# Side-chain replacements in a minibinder for a RagB/SusD protein

The target was a RagB/SusD family nutrient uptake outer membrane protein from Bacteroides.

Target sequence: MDNVWAGMTEALTDQLKYGSYNYMAKCQIPSEIAYGGSVLTVNYVSTYLGNWGTMYEYVRRVNEGINKLKKYASFGQADEERLEAEMRFFRGYLYTDLLKRYKEVIIYDENLDNIKKDMPVSSEADGWNFVYNDLKYAGEHLPVDKTPNGRLTSGAAYAMLSRAMLYAERWDDARIAAEKVMEWVMN

Starting binder: SPDELEEFILELKIEMFSKLLKELVELYKNDGAPPEFFREARAELEAAKKELEEELEEVRRRRREREEQ

Predicted complex (target, then binder):
Amino acid sequence: MDNVWAGMTEALTDQLKYGSYNYMAKCQIPSEIAYGGSVLTVNYVSTYLGNWGTMYEYVRRVNEGINKLKKYASFGQADEERLEAEMRFFRGYLYTDLLKRYKEVIIYDENLDNIKKDMPVSSEADGWNFVYNDLKYAGEHLPVDKTPNGRLTSGAAYAMLSRAMLYAERWDDARIAAEKVMEWVMN
Amino acid sequence: SPDELEEFILELKIEMFSKLLKELVELYKNDGAPPEFFREARAELEAAKKELEEELEEVRRRRREREEQ
Repeated sequence: MDNVWAGMTEALTDQLKYGSYNYMAKCQIPSEIAYGGSVLTVNYVSTYLGNWGTMYEYVRRVNEGINKLKKYASFGQADEERLEAEMRFFRGYLYTDLLKRYKEVIIYDENLDNIKKDMPVSSEADGWNFVYNDLKYAGEHLPVDKTPNGRLTSGAAYAMLSRAMLYAERWDDARIAAEKVMEWVMN
Repeated sequence: SPDELEEFILELKIEMFSKLLKELVELYKNDGAPPEFFREARAELEAAKKELEEELEEVRRRRREREEQ
């Protein structure tokens, strides 16, 4: 258990059915960005961190990153795949949070240079499929090494996928992703 | 430019890790996770963020050197 994401995953898979996965929805608003400056609070976070506008700003930046990666990158195939996997991990994470809170959300991806102002919301099922595809890609293309050089790992991605699929009530997908985490831990 | 893309991606990653660190603190406060797990997880995320910040500074320094030529 050398990676923070692997450790979080093991704890979560043992406790997940109905226990702590609603935990983040009950979290307090951080009064400042830095950990050291924050007073411990138990207030509901939906006013500040759960604001859909703020979440969509992050989504837009991630989509810009993927788009620019596709247009301008010359880092080499392996590095480009890893960078895309990192961006899709973040996008999957962001949309997991959005879907937990709002259920039906507008899905933006990197292929929407012509985004229209009146975009329709997607069904909850389509939203969770979007998350699934992002986090699966991340699991398949992030490093499997447990050496934490400030990088996300395949295990972290599959852990997030398993958690997202529990929120989606997609029990088989959650179990399969958890099995991938177990393979990663034992390797 | 490649340097601009690299800088953009690093800035975004640092911001996303900062968000994850804040959520980890709240998870510990409200879920009662074992203290050693929390300390290890926080230390790994802080180290990862620090490495990203150092990498960003190196990219920015290289860009400045290129402009000064």

All structures and binding outcomes described here were computed, and none was measured.

## Trial 1: P2L, L12Q

In the starting binder, the first parent, Pro2 grazed target Phe75 and Leu12 rested against target Arg61, Val62 and Met87, both from helix 1. The variant was predicted to bind less tightly than the parent and was dropped. It gave no reliable pose, but polar glutamine may have suited that largely nonpolar patch poorly.

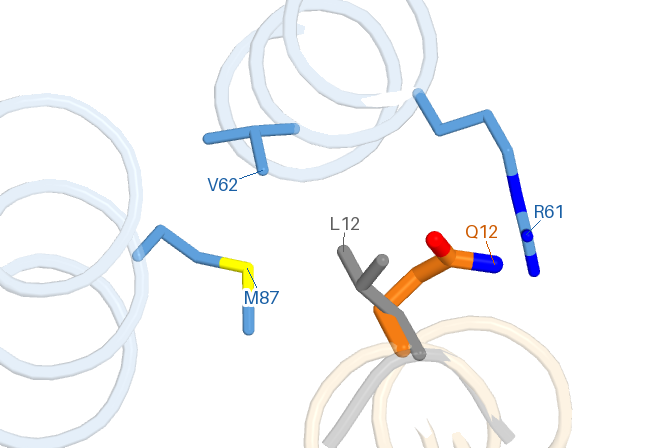
L12Q laid onto the parent's pose, with the old side chain gray, the new one orange, and target Arg61, Val62 and Met87 blue. Each close-up shows one of several predicted models, with close polar atoms joined by dashes; the text goes by what most predictions agree on, which may be fewer bonds.

## Trial 2: E6K, L12V, E44S

Binder Glu6 had no steady partner, Leu12 touched target Arg61, Val62 and Met87, and binder Glu44, on helix 2, met target Asn3 and Val4. The predicted effect was stronger binding, and this variant became the parent.

In a shifted pose, Lys6 reached target Phe75, the smaller valine kept leucine's partners, and binder Ser44 only brushed target Asn149 and Gly150. The helices may have seated better, though no replacement could be credited alone.

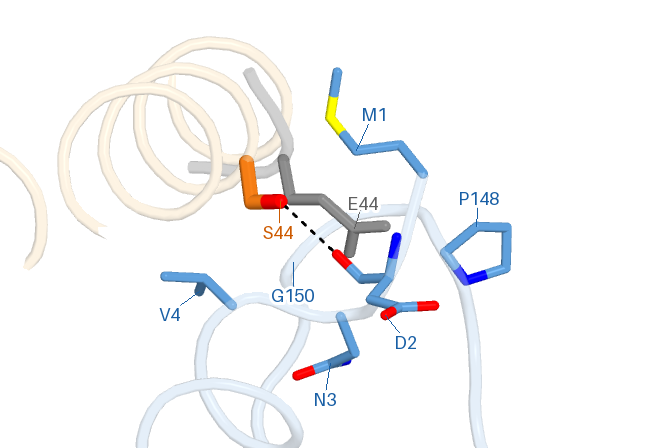
E44S with target Asn3, Val4, Pro148 and Gly150.

## Trial 3: M16T, D31E, A33D, E55D

Binder Met16 lay against target Tyr58, Phe90, Tyr93 and Leu94, while binder Asp31, Ala33 and Glu55 had no lasting contacts. Against the parent, predicted binding was far weaker, and the replacements were discarded. No dependable pose emerged. Short, polar threonine probably could not fill methionine's aromatic pocket, although it was not tested alone.

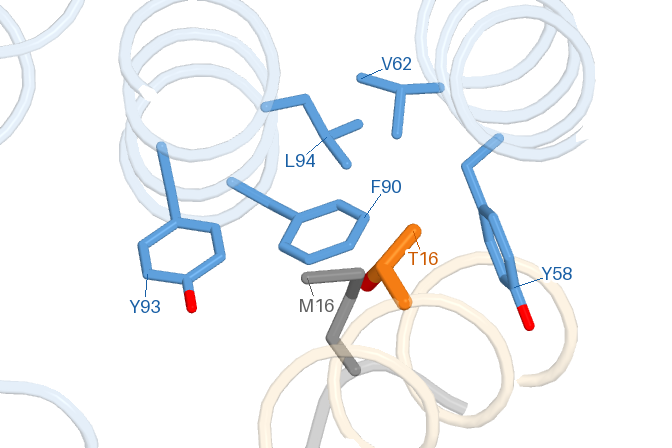
M16T with target Tyr58, Phe90, Tyr93 and Leu94.

## Trial 4: K19M

Lys19, on binder helix 1, touched target Met55 and Tyr58. The K19M variant was expected to bind far more tightly than the parent and took its place.

The pose moved, and Met19 settled among target Tyr48, Leu49, Tyr58 and Tyr93, while binder Met16 lost target Leu94. Flexible and uncharged, methionine could probably enter this tyrosine-rich cluster without the cost of burying a charge.

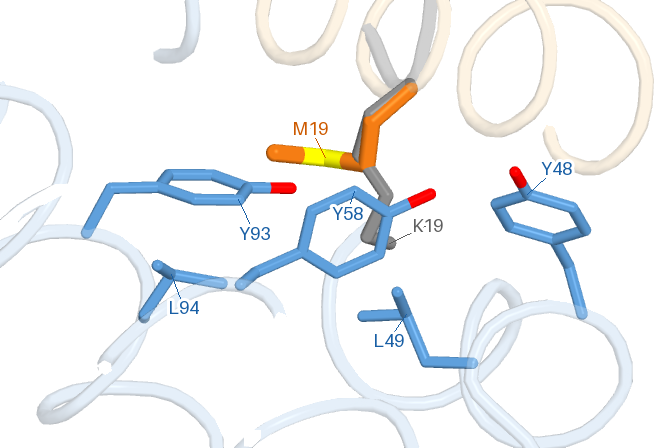
K19M, with the old binder laid onto the new pose, beside target Tyr48, Leu49, Tyr58 and Tyr93.

## Trial 5: M19W, L20V, A41I, S44W

Binder Met19 occupied the tyrosine cluster, and Leu20 touched target Ile29 and Tyr93. Binder Ala41 and Ser44 only skimmed the surface. The computed effect was much weaker binding, so the parent stayed. With no trustworthy pose the cause was uncertain, but the bulky tryptophans may have crowded the interface.

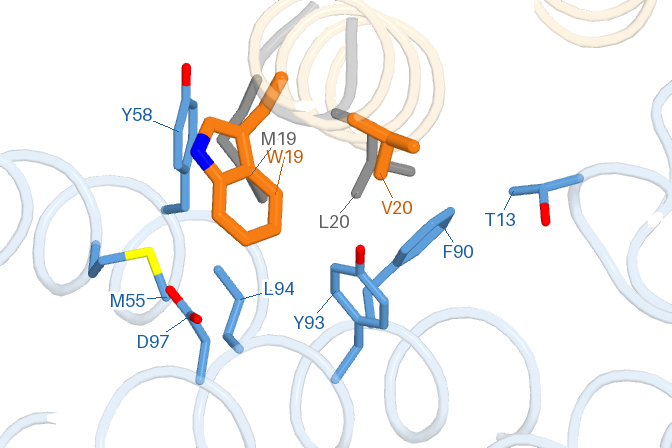
M19W and L20V with target Tyr58, Phe90, Tyr93 and Leu94.

## Trial 6: V12M, K13E, N30Q

Binder Val12 touched target Arg61, Val62 and Met87, binder Lys13 formed a salt bridge with target Glu86, and binder Asn30 met target Tyr44. Relative to the parent, modelled binding was weaker, and the variant was set aside.

In a shifted pose, Glu13 paired with target Arg151 but sat near the like charge of target Glu86, and binder Met12 lacked the contact with target Val62. Either could have outweighed binder Gln30's new hydrogen bond to the target Val45 backbone.

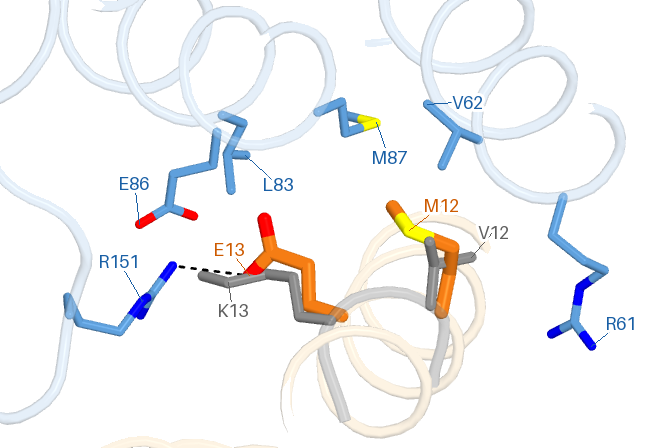
K13E and V12M with target Arg61, Val62, Glu86 and Arg151.

## Trial 7: L20F

Binder Leu20 leaned on target Ile29 and Tyr93. The L20F variant was predicted to bind about as well as the parent, which was retained. Phe20 touched target Ile33, Phe90 and Tyr93 as the pose adjusted, suggesting room for a ring but little benefit from one.

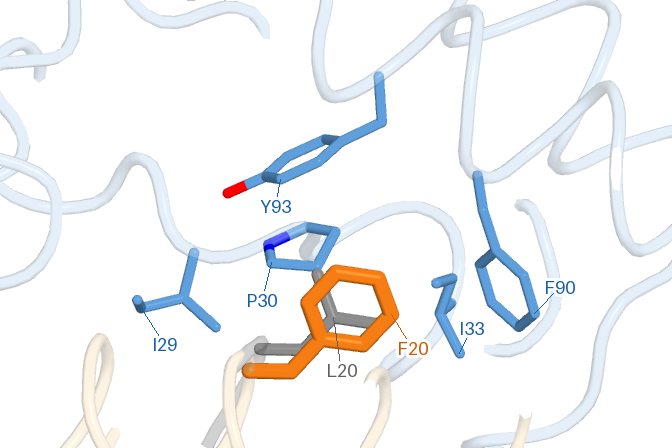
L20F with target Ile29, Ile33, Phe90 and Tyr93.

## Trial 8: E26D, E51S

Binder Glu26 grazed target Tyr44, Thr47 and Tyr48, and binder Glu51, on helix 2, formed a salt bridge with target Arg151. The predicted effect was stronger binding, and both replacements were carried forward.

Asp26 hydrogen-bonded to target Tyr44 and Thr47, and binder Ser51 to target Arg151. Shorter side chains may have placed their polar groups better while giving up less mobility, but their contributions were not separated.

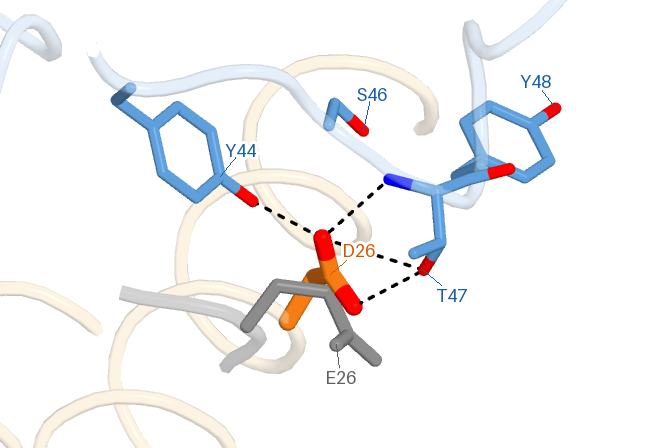
E26D with target Tyr44, Thr47 and Tyr48.

## Trial 9: D31E

Asp31, at the end of binder helix 1, formed a salt bridge with target Lys26. D31E and the parent were roughly equivalent in predicted binding, so aspartate stayed. Glu31 kept the bridge, which apparently tolerated either length.

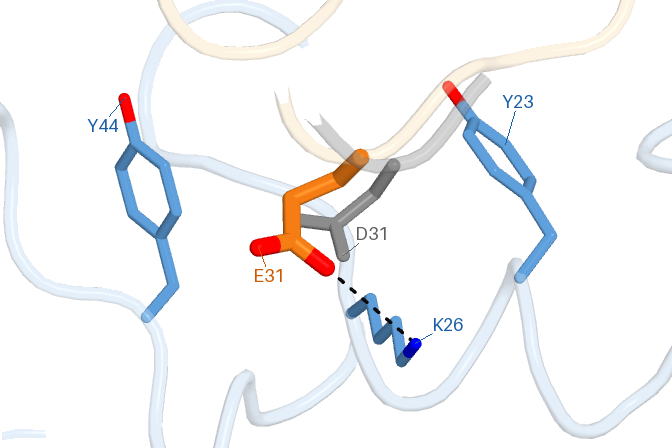
D31E with target Tyr23, Lys26 and Tyr44.

## Trial 10: F37V, A48Y

On binder helix 2, Phe37 touched target Met24, Cys27 and Tyr35. Binder Ala48 lay on target Gly150 and shared a backbone hydrogen bond with target Asn149. Modelled binding became neither clearly stronger nor weaker, and neither replacement was kept.

The pose shifted, with Val37 on target Ala25 and binder Tyr48 on target Gly150 and Arg151. Gains and losses in packing may have cancelled.

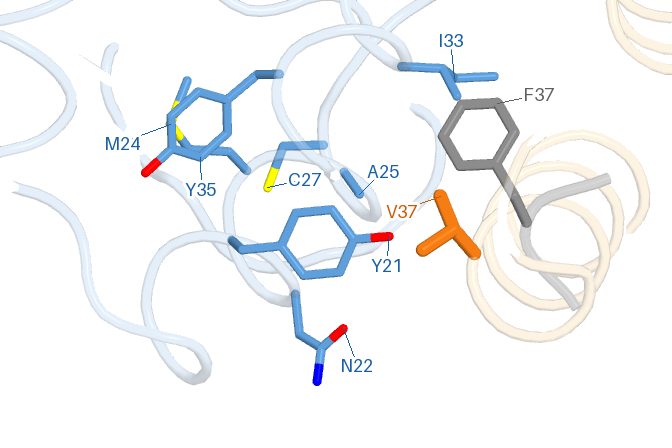
F37V with target Met24, Ala25, Cys27 and Tyr35.

## Trial 11: F17Y, S44A, L52F

Binder Phe17 touched target Phe90 and Leu152, binder Ser44 hydrogen-bonded to the target Gly150 backbone, and binder Leu52 lay against target Arg151. The variant was expected to bind about as tightly as the parent and was not adopted.

On the binder, Tyr17 gained a hydrogen bond to that backbone as Ala44 lost one, possibly an even trade. Phe52 kept leucine's partner.

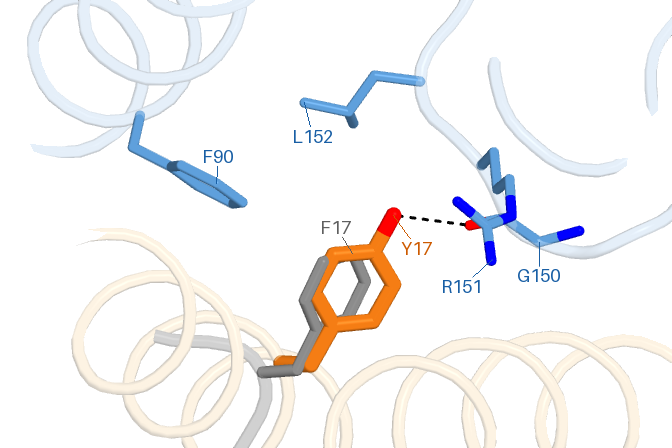
F17Y with target Phe90, Gly150 and Leu152.

## Trial 12: M19L, D31N

Binder Met19 contacted target Leu49, Tyr58, Tyr93 and Leu94, and binder Asp31 paired with target Lys26. Compared with the parent, predicted binding was weaker, and the variant was dropped.

In an altered pose, Leu19 reached only target Tyr58, binder Asn31 had no steady partner, and binder Glu23 lost its hydrogen bond to target Tyr93. Branched leucine probably lacked methionine's reach, though the lost salt bridge may also have mattered.

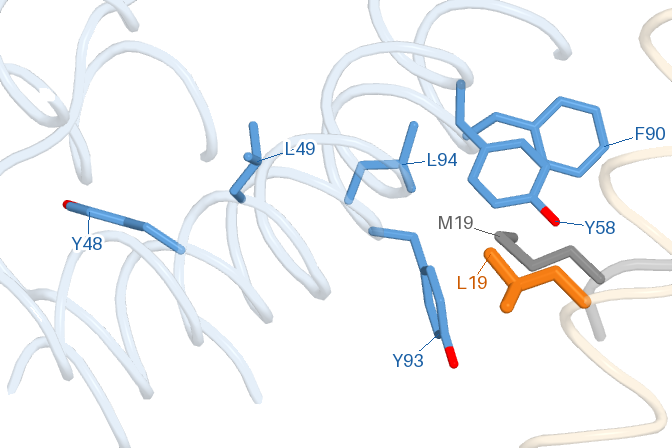
M19L with target Leu49, Tyr58, Tyr93 and Leu94.

## Trial 13: L5A, K13L, E40A, R63I

Binder Leu5 touched target Lys68, Tyr72, Ala73 and Phe75. Binder Lys13 paired with target Glu86 but lay near the target's positive Arg82 and Arg151, while binder Glu40 and Arg63 had no stable contacts. The computed effect was stronger binding, making this variant the parent.

Leu13 nestled against target Glu86, Met87 and Phe90, and the shifted pose gave binder Lys6 a salt bridge with target Asp79. Binder Ala5 kept only target Lys68, and the other replacements made little or no contact. Trading charge repulsion for nonpolar packing at position 13 plausibly helped, but was not tested alone.

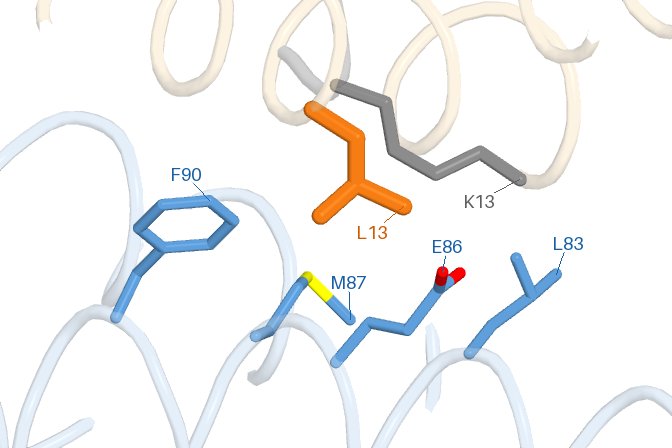
K13L with target Leu83, Glu86, Met87 and Phe90.

## Trial 14: L27A, N30A

Late in binder helix 1, Leu27 touched target Tyr44, and binder Asn30 brushed target Tyr48. The variant was predicted to bind about as well as the parent, which stayed. Ala27 lost its contact and Ala30 still only skimmed the target, suggesting that these side chains contributed little.

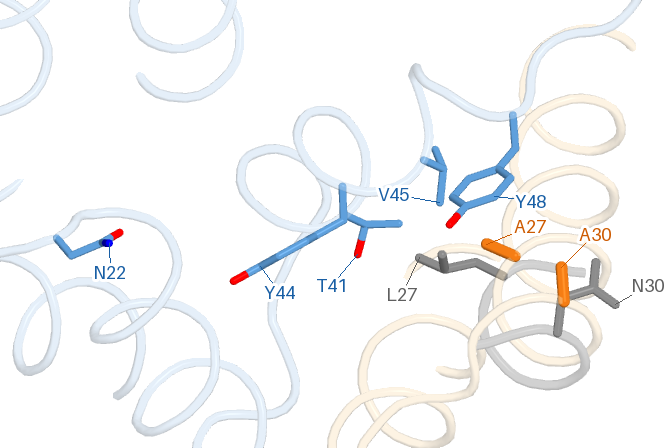
L27A and N30A with target Tyr44, Val45 and Tyr48.

## Trial 15: P2S, I9A, L27A

Binder Pro2 and Leu27 touched target Ser74 and Tyr44, respectively, and binder Ile9 sat among target Gly65, Leu69, Leu83 and Met87. Against the parent, computed binding was about equivalent, and nothing was carried forward.

In a shifted pose, Ala9 kept only target Met87 and binder Ala27 had no steady partner. New hydrogen bonding from binder Ser2 to target Ser74 may have offset the lost packing.

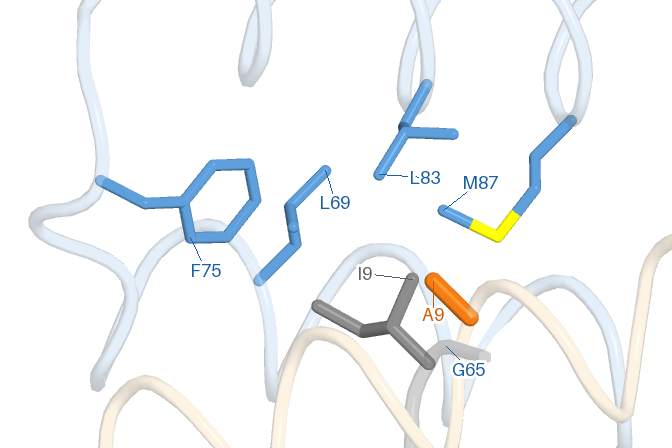
I9A with target Gly65, Leu69, Leu83 and Met87.

## Trial 16: L24V, L27A, A33I

Binder Leu24 grazed target Thr41 and Val45, binder Leu27 met target Tyr44, and Ala33 in the binder's loop had no regular partner. Predicted binding was essentially unchanged, and the parent was retained. None of the new side chains held a target contact, consistent with peripheral positions.

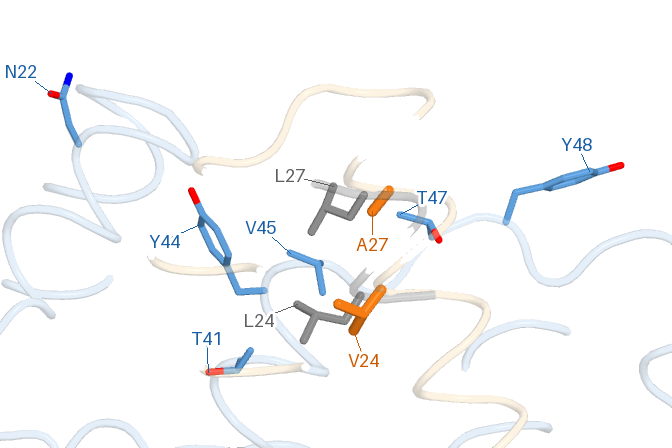
L27A and L24V with target Thr41, Tyr44 and Val45.

## The resulting design

The best design came from trial 13 and was predicted to bind far more tightly than the start. It carried L5A, E6K, L12V, K13L, K19M, E26D, E40A, E44S, E51S and R63I.

Final binder: SPDEAKEFILEVLIEMFSMLLKELVDLYKNDGAPPEFFRAARASLEAAKKSLEEELEEVRRRIREREEQ

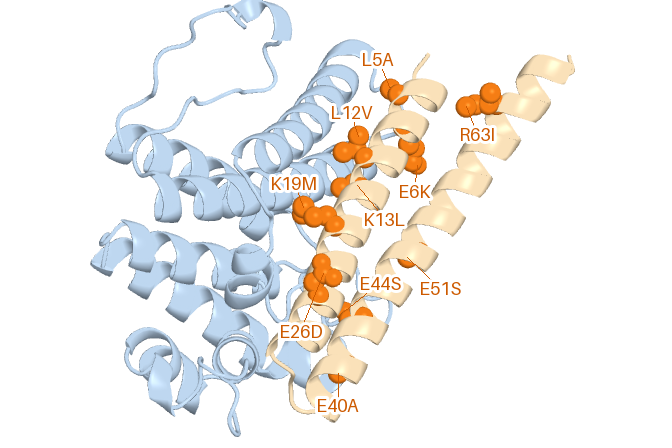
The final complex, with the target pale blue, the binder pale orange and side chains that differ from the start as orange spheres.

## What the predictions favored

The predictions favored a nonpolar face on binder helix 1, built from Phe8, Ile9, Val12, Leu13, Met16, Phe17, Met19 and Leu20. The clearest preference was for long, flexible, uncharged methionine at position 19, against target Leu49, Tyr58, Tyr93 and Leu94. Combined replacements also pointed, less firmly, to a compact nonpolar residue at 12, leucine at 13 and methionine at 16.

Polar contacts bordered this face. Binder Lys6 paired with target Asp79, binder Glu15 with target Arg61, and binder Glu23 with target Tyr93. On helix 2, binder Ser51 and Glu55 engaged target Arg151.

Variants with weaker predicted binding carried glutamine or methionine at binder position 12, glutamate at 13, threonine at 16, or leucine or tryptophan at 19. These looked best avoided, although each came with other replacements. Positions 24, 27, 30 and 33 accepted the nonpolar replacements tried, and larger aromatic residues at 17, 20, 48 and 52 brought no predicted gain.